# A minibinder against the helical face of LptE

A methionine lies exposed on a helix of LptE, the LPS-assembly lipoprotein, here from Moraxellaceae. Leucines, a valine and a tyrosine extend the nonpolar surface around it, with acidic side chains at one edge and arginines at another. Our 64-residue minibinder lays two helices across this face. The structures and every effect on binding described here are computed, not measured.

Target sequence: MGTAGMKQPRILTGITLRHLSLSLALGLAAVSMYGCGFHLRGTQTAAIPVAYKNVQVDLPKQAEALREPLVVYLQSLGAMVNQDKSAPIIKITDYQQTRQLLSGRLTEVQLRLAITYHIESSLGEPLTIDYSVYSRRSYQYDIATVNTENQEEAHLIEEMNLDAAMQIARQLHAGRMQYATANDKTTAP

Starting binder: EPEFELDFRDRDFDDEDREFYYRLFSFLYRQWRRNPGNREKYLRQFRFLRRYFREYGIEFRELQ

Predicted structure:
Amino acid sequence: MGTAGMKQPRILTGITLRHLSLSLALGLAAVSMYGCGFHLRGTQTAAIPVAYKNVQVDLPKQAEALREPLVVYLQSLGAMVNQDKSAPIIKITDYQQTRQLLSGRLTEVQLRLAITYHIESSLGEPLTIDYSVYSRRSYQYDIATVNTENQEEAHLIEEMNLDAAMQIARQLHAGRMQYATANDKTTAP
Amino acid sequence: EPEFELDFRDRDFDDEDREFYYRLFSFLYRQWRRNPGNREKYLRQFRFLRRYFREYGIEFRELQ
Repeated sequence: MGTAGMKQPRILTGITLRHLSLSLALGLAAVSMYGCGFHLRGTQTAAIPVAYKNVQVDLPKQAEALREPLVVYLQSLGAMVNQDKSAPIIKITDYQQTRQLLSGRLTEVQLRLAITYHIESSLGEPLTIDYSVYSRRSYQYDIATVNTENQEEAHLIEEMNLDAAMQIARQLHAGRMQYATANDKTTAP
Repeated sequence: EPEFELDFRDRDFDDEDREFYYRLFSFLYRQWRRNPGNREKYLRQFRFLRRYFREYGIEFRELQ
């Protein structure tokens, strides 16, 4: 028991996993729908090697702010993006940006971004279940400085799209996505 | 020889996450440093990643 166990390839400490647990929790939440039709052990989740291969990116108009960050992060992982029309598609199926004003002595603006995506074949067949990522920012509202607040909100929205794109890239790099099949197909796109 | 180091300190990143962050940073650092025509294109992503690293305890250090 000495220190030998402390040299595990996966180094863990007591404050371990905060942001990783957020990413894993999002993935695990999606995977918890997994129980449909199997309980087969030996869940043979094939890694989806998006980071090393060709991929396409498809997003709705309202998600356009996500495109550049997502493409850059995918390229940094070695992907060639939108170069091969037969490649799997990372499909943004939902993009929700909301703004909530909380009133009180100090007014706070909360910004939230929720994105749902999955991977599908070049023919539009879903290959994975849906996954979601979330980003949140807030700032204090001051009526006397409205123009400054508009610039701050725009900057925070940009950061949320960068953050969300990185979370998507992180989930894809981990390669533990569950396939969207009725049977235990182990083939990744 | 690498042009920089990422020090994850005693943070709780596994090897997969360390590789992920190293790949992202390496790509942006090289695009920003070695391709002058691309500097503004990647500046926002590079700055964001530097702030993210600071928040999560990943230290960046350039090597001479």

That methionine is Met166. Residues numbered above 64 are always the target's; lower numbers are the binder's unless I say otherwise.

## 1. Asp12 and Gln45

With glycine in place of Asp12 and phenylalanine in place of Gln45, engagement of the target is predicted to intensify. On the second helix, Gln45 rests against Val72 and Leu162; the ring keeps both and adds Pro69 and Tyr73. The binder shifts, and Lys41 pairs with Glu68. Loop position 12 makes no lasting contact, so better nonpolar packing is the likelier cause, though the swaps are not separated. Both carry forward.

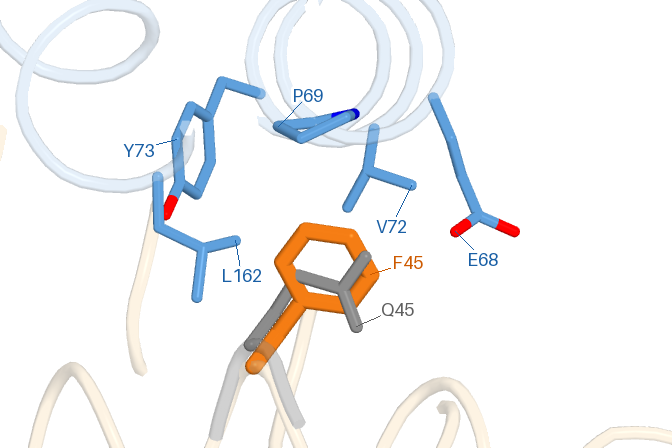
Phenylalanine (new, orange) in place of Gln45 (old, gray), with target residues Glu68, Pro69, Val72, Tyr73 and Leu162 in blue. The close-ups each come from a single predicted structure, whose polar contacts are dashed; the text goes by what most predictions agree on, which may be fewer bonds.

## 2. Glu16 and Leu24

With lysine in place of both Glu16 and Leu24, predicted binding strength is far lower than for the best design so far. On the first helix, Glu16 had paired with Arg176, and Leu24 had covered Tyr73 and Met166. The variant cannot be placed reliably, so I can only suggest charge repulsion or the cost of burying a lysine. Neither swap stays.

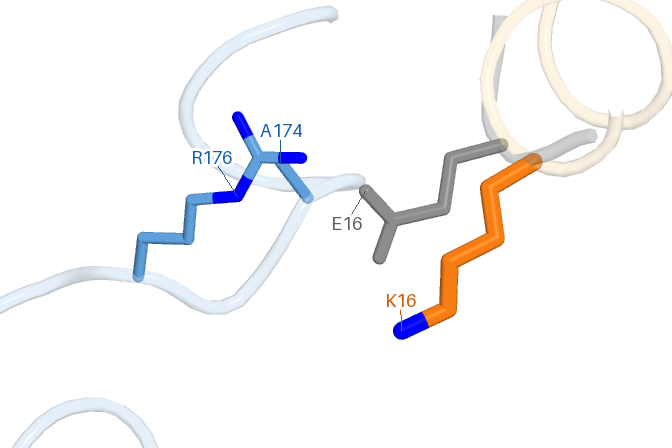
Lysine in place of Glu16, overlaid on the earlier pose beside target Ala174 and Arg176.

## 3. Asp15 and Leu28

In the variant with glutamate in place of Asp15 and isoleucine in place of Leu28, the binder's modelled hold is stronger. Both lie on the first helix, where position 15 stays off the target and either side chain at 28 only grazes Val72. The binder resettles and Leu24 reaches Leu77, but the swapped residues' own contacts do not explain the gain. Both are kept.

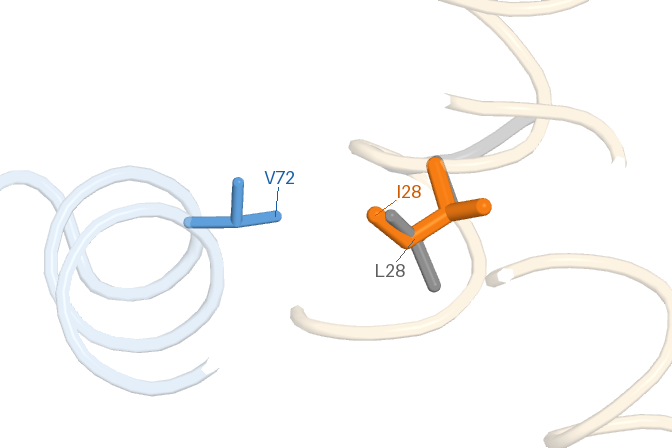
Isoleucine in place of Leu28, near target Val72.

## 4. Glu16, Phe45 and Arg51

Aspartate in place of Glu16, valine in place of Phe45 and asparagine in place of Arg51: a worse binder, by prediction. Aspartate still pairs with Arg176 but leaves Ala174. Valine retains only Tyr73 from the ring's broad footprint, and asparagine gives up the second helix's salt bridge to Glu159. Each side chain is shorter, and any of these losses could contribute. All are dropped.

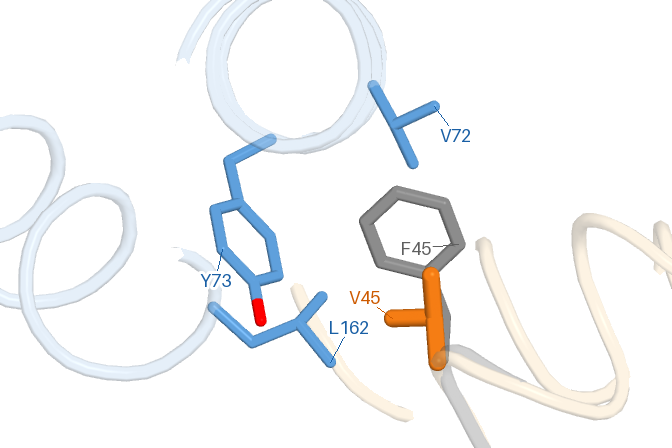
Valine in place of Phe45, with target Val72, Tyr73 and Leu162.

## 5. Asp17 and Phe20

Were the binder to take tyrosine in place of Asp17 and threonine in place of Phe20, the expected result would be a large loss of binding. Phe20 projects from the first helix among Leu77, Met166, Ala169, Arg170 and His173; threonine reaches only His173, with a hydrogen bond. Tyrosine also forfeits Asp17's salt bridge to Arg170. I suspect the vacated nonpolar space, although this pair cannot establish that. Neither is retained.

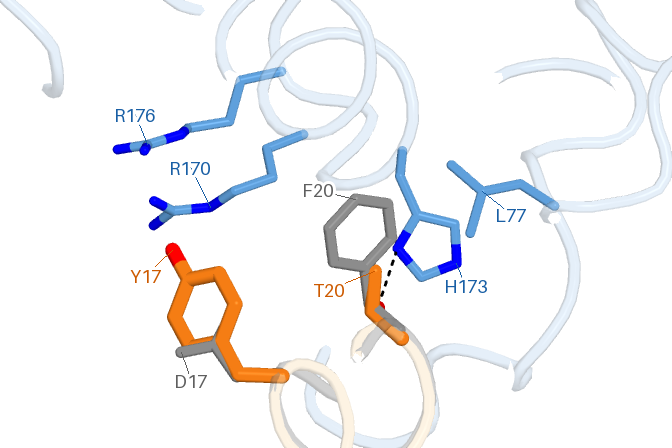
Threonine in place of Phe20 and tyrosine in place of Asp17, with target Leu77, Arg170, His173 and Arg176.

## 6. Glu16 and Phe48

With leucine in place of Glu16 and methionine in place of Phe48, the computed interaction suffers. Leucine lies against His173 and Ala174 but cannot pair with Arg176. On the second helix, Phe48 covers Leu162, Asp163 and Met166, whereas methionine keeps Leu162 and turns toward Glu158 and Glu159. Leu24 also loses Leu77. The missing charge pair or the reduced nonpolar cover could be responsible, and both swaps are set aside.

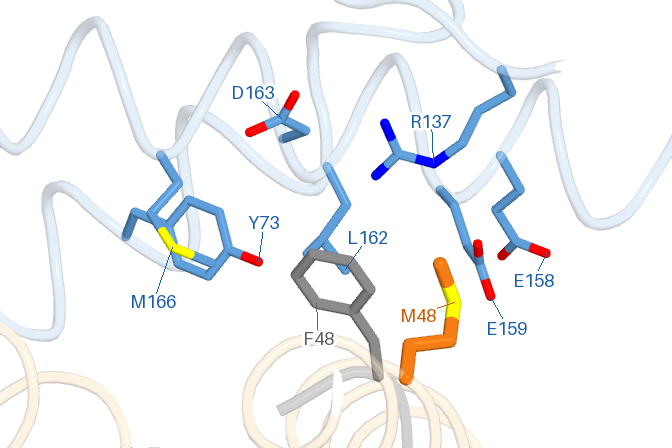
Methionine in place of Phe48, with target residues including Glu158, Glu159, Leu162, Asp163 and Met166.

## 7. Asp17 and Phe27

With glutamate in place of Asp17 and serine in place of Phe27, predicted engagement persists essentially unchanged. The longer acid still pairs with Arg170. Farther along the first helix, serine exchanges the ring's packing against Gln75 and Ser76 for a hydrogen-bonded contact with Ser76, plausibly a fair trade at a polar edge. Glu16 moves from Arg176 to the backbone of Ala174. The best design so far stands.

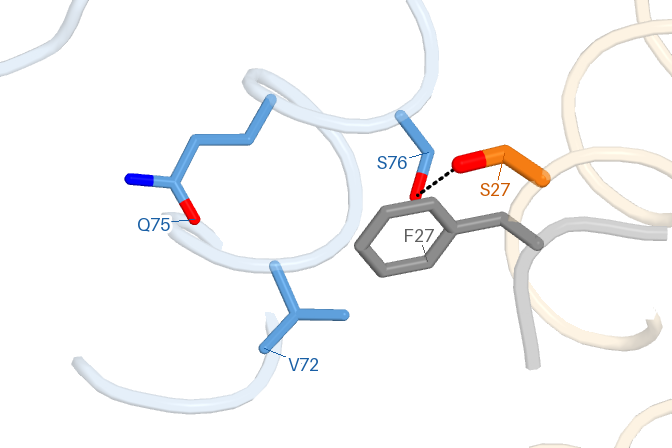
Serine in place of Phe27, with target Val72, Gln75 and Ser76.

## 8. Asp7, Arg23 and Leu24

With glutamate in place of Asp7 and isoleucine in place of both Arg23 and Leu24, modelled binding strength is higher than for the best design so far. Position 7, on a strand, has no stable partner. On the first helix, Ile23 keeps arginine's contact with Leu77 and adds the target's Ala47. Ile24 holds Tyr73 and Leu77 but releases Ser76 and Met166, while Glu19 meets His173. An uncharged neighbour probably suits Leu77 better, but the credit belongs to the set, and all three carry forward.

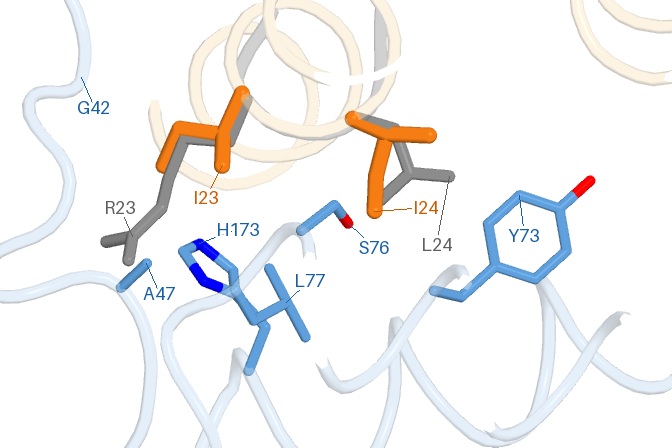
Isoleucine in place of Arg23 and Leu24, with target residues including Ala47, Tyr73, Ser76 and Leu77.

## 9. Lys41 and Phe46

In the variant with phenylalanine in place of Lys41 and tyrosine in place of Phe46, the predicted hold is about the same. Both sit on the second helix, with position 46 off the interface. Phe41 keeps lysine's contact with Glu68 and gains Val72, but Tyr42 loses that same valine, so one ring may simply displace another. Neither is adopted.

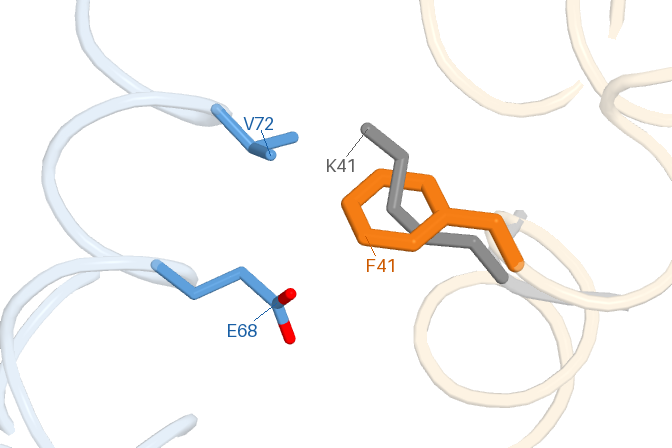
Phenylalanine in place of Lys41, beside target Glu68 and Val72.

## 10. Phe25 and Phe46

Methionine in place of Phe25 and tyrosine in place of Phe46: no appreciable change in computed binding. Neither helical position engages the target steadily, before or after. The binder moves, separating Tyr21 from Met166 and Ile24 from Leu77, apparently at little net cost. The swaps are left behind.

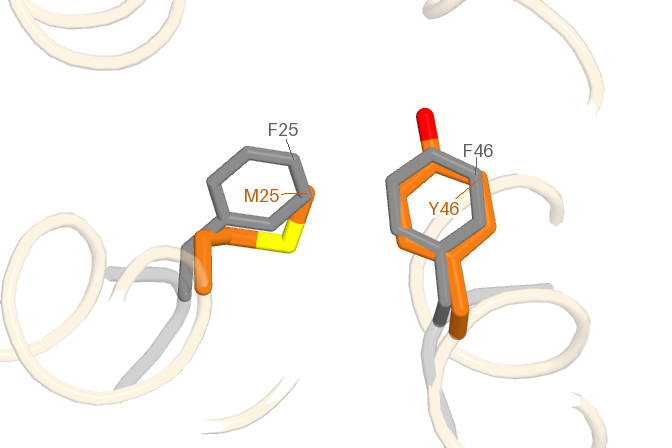
Methionine in place of Phe25 and tyrosine in place of Phe46, with no target residue near enough to draw.

## 11. Phe20 and Phe45

Were the binder to take leucine in place of Phe20 and tryptophan in place of Phe45, predicted binding would fall sharply. Leucine keeps most of the ring's neighbours but misses Met166. Tryptophan gains a hydrogen bond to Glu158 and loses Tyr73. The pose changes too: Ile24 picks up Met166, while contacts with the target's Ala47, Gln75 and Ala174 go. Both replacements are hydrophobic, so shape seems to matter at one or both sites. The phenylalanines stay.

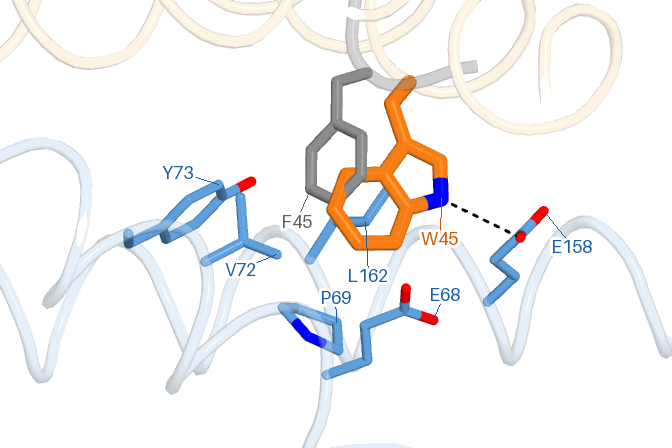
Tryptophan in place of Phe45, with target Glu68, Pro69, Val72, Tyr73, Glu158 and Leu162.

## 12. Tyr21, Leu43 and Tyr56

With leucine in place of Tyr21, arginine in place of Leu43 and asparagine in place of Tyr56, the modelled interaction is largely unaffected. Tyr21 leans on Met166 from the first helix, and leucine only brushes it. The binder shifts so that Ile24 reaches Met166 and Ser76, perhaps compensating. Positions 43 and 56, on the second helix, remain outside the interface. Nothing carries forward.

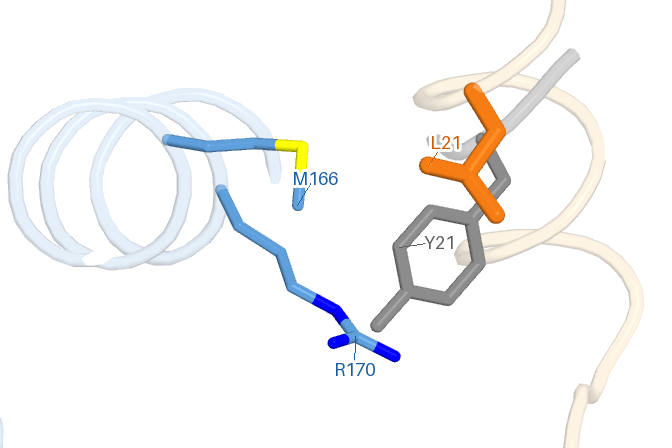
Leucine in place of Tyr21, near target Met166 and Arg170.

## 13. Asn38 and Leu43

With lysine in place of Asn38 and arginine in place of Leu43, engagement is expected to persist much as before. Neither loop position 38 nor helical position 43 has a regular partner on the target, and the added positive charges find none, which probably explains the indifference. Neither is kept.

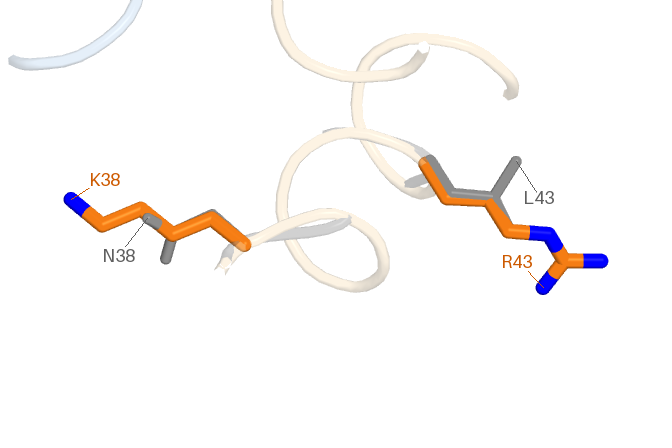
Lysine in place of Asn38 and arginine in place of Leu43, with no target residue within drawing range.

## 14. Phe20 and Tyr52

With glutamate in place of Phe20 and lysine in place of Tyr52, computed binding strength is far below that of the best design so far. Glu20 pairs with Arg170 and hydrogen-bonds to His173, but abandons Leu77, Met166 and Ala169. On the second helix, Lys52 keeps tyrosine's Met166 contact and adds a salt bridge to Asp163. The shifted binder even makes backbone hydrogen bonds to the target's Phe38 and Leu40, though Glu16, Glu19 and Ile23 lose packing. The new polar bonds apparently cannot repay the lost nonpolar burial, and both swaps are discarded.

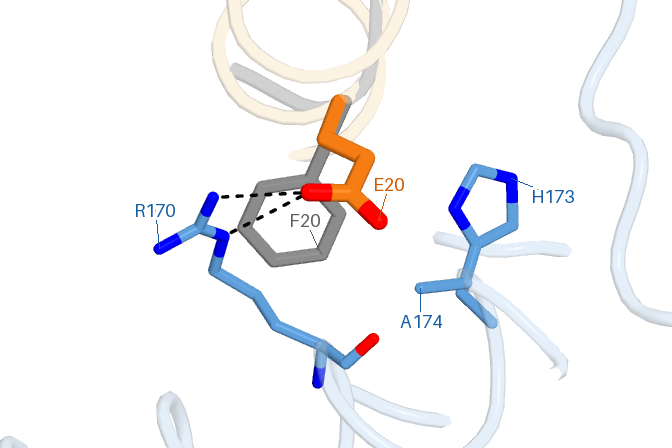
Glutamate in place of Phe20, with target Arg170, His173 and Ala174.

## 15. Ser26 and Glu59

In the variant with threonine in place of Ser26 and arginine in place of Glu59, the predicted hold is effectively unchanged. Position 26 is on the first helix and 59 on the second strand. Neither contacts the target consistently in either form, presumably why even a charge reversal passes unnoticed. The best design so far remains.

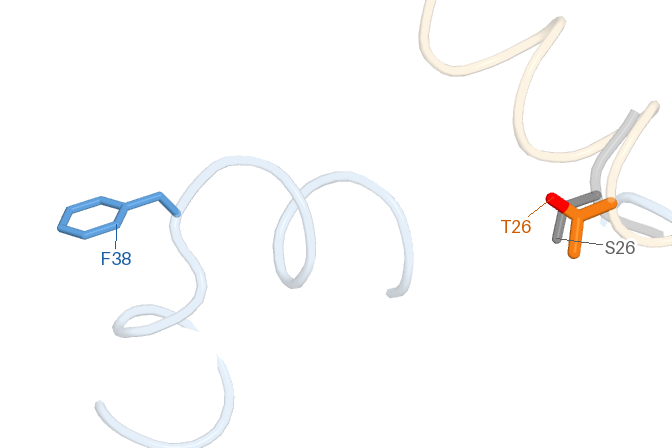
Threonine in place of Ser26, with the target's Phe38.

## 16. Tyr21 and Leu43

Leucine in place of Tyr21 and arginine in place of Leu43: no real change in predicted binding. This repeats variant 12 with Tyr56 intact. Leu21 again just skims Met166 and Arg43 finds no partner, while the shifted pose lets Lys41 pair with Glu68. Tyr21's packing therefore looks dispensable, but the swaps are not taken up.

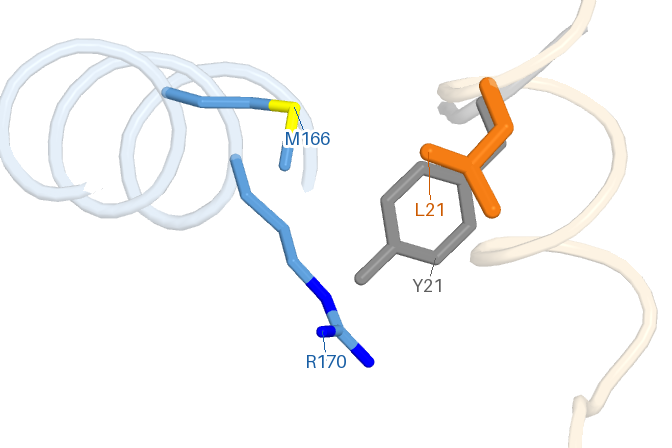
Leucine in place of Tyr21, alongside target Met166 and Arg170.

## 17. Glu16 and Ile24

Were the binder to take arginine in place of Glu16 and leucine in place of Ile24, modelled binding would stay about level. Arg16 gives up Ala174 and Arg176 but lies against His173 and bonds to its backbone. Leu24 keeps Tyr73 and trades Leu77 for Met166. Since a positive charge is tolerated at 16, Lys24 becomes the likelier culprit in variant 2. Neither swap is retained.

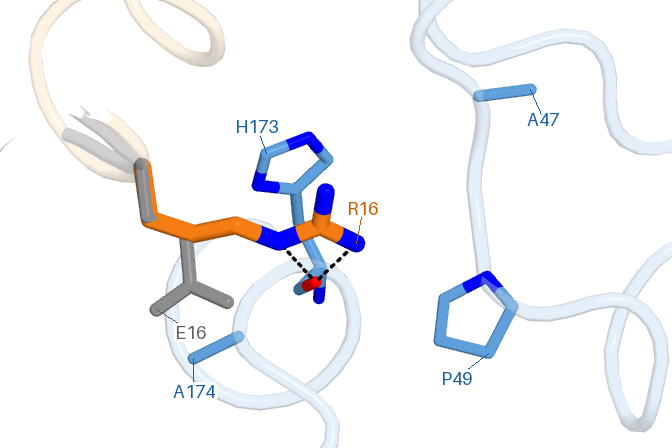
Arginine in place of Glu16, with the target's Ala47, Pro49, His173 and Ala174.

## 18. Glu19 and Phe48

With arginine in place of Glu19 and alanine in place of Phe48, the predicted interaction suffers. On the first helix, position 19 leaves His173 and only grazes the target's Thr43. Phe48 had spanned Glu159, Leu162, Asp163 and Met166; alanine scarcely reaches Leu162. The binder shifts and Tyr52 bonds to Asp163, seemingly too little compensation. As in variant 6, the missing ring is my suspect, though it is never tested alone. Both swaps are dropped.

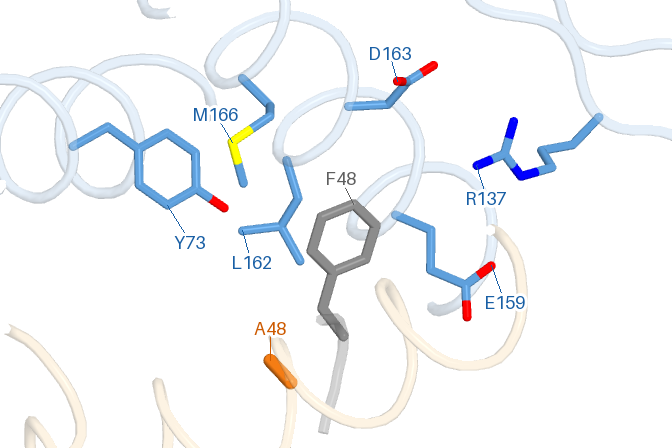
Alanine in place of Phe48, with target residues including Glu159, Leu162, Asp163 and Met166.

## The best design overall

Variant 8, which inherits the swaps of variants 1 and 3, is the best. It is predicted to bind far better than the starting design, through a confidently modelled interface.

Final binder: EPEFELEFRDRGFDEEDREFYYIIFSFIYRQWRRNPGNREKYLRFFRFLRRYFREYGIEFRELQ

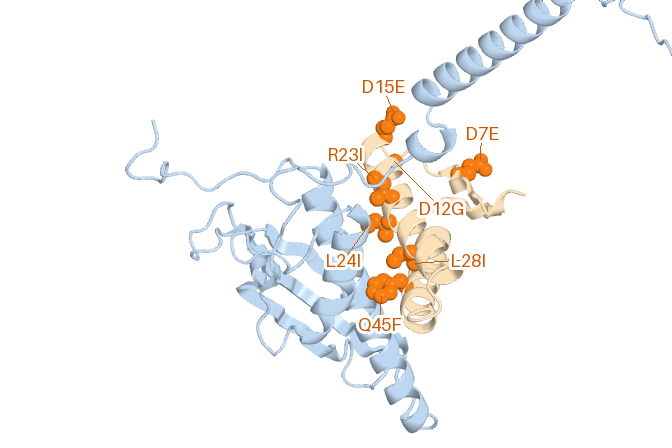
The final complex, with the target pale blue, the binder pale orange and side chains that differ from the start as orange spheres.

## What this target wants

The predictions favor three phenylalanines across the nonpolar face: Phe20 between Leu77, Met166 and His173, Phe45 against Pro69, Val72, Tyr73 and Leu162, and Phe48 over Leu162 and Met166. Every variant that replaces one is predicted to bind worse, although other swaps always accompany the change. Beside them, the models favor aliphatic side chains near Tyr73 and Leu77, with isoleucine at 23 and isoleucine or leucine at 24.

Around the rim, the favored design sets an acid at 17 against Arg170, and Arg44 and Arg51 against the target's glutamates. Positions 16, 21, 27 and 41 appear more forgiving, and variants confined to noncontacting positions make little difference. The predictions argue against shrinking the central rings, assuming that a larger ring will fit better, or putting charge at 20 or 24, even where it offers a new salt bridge.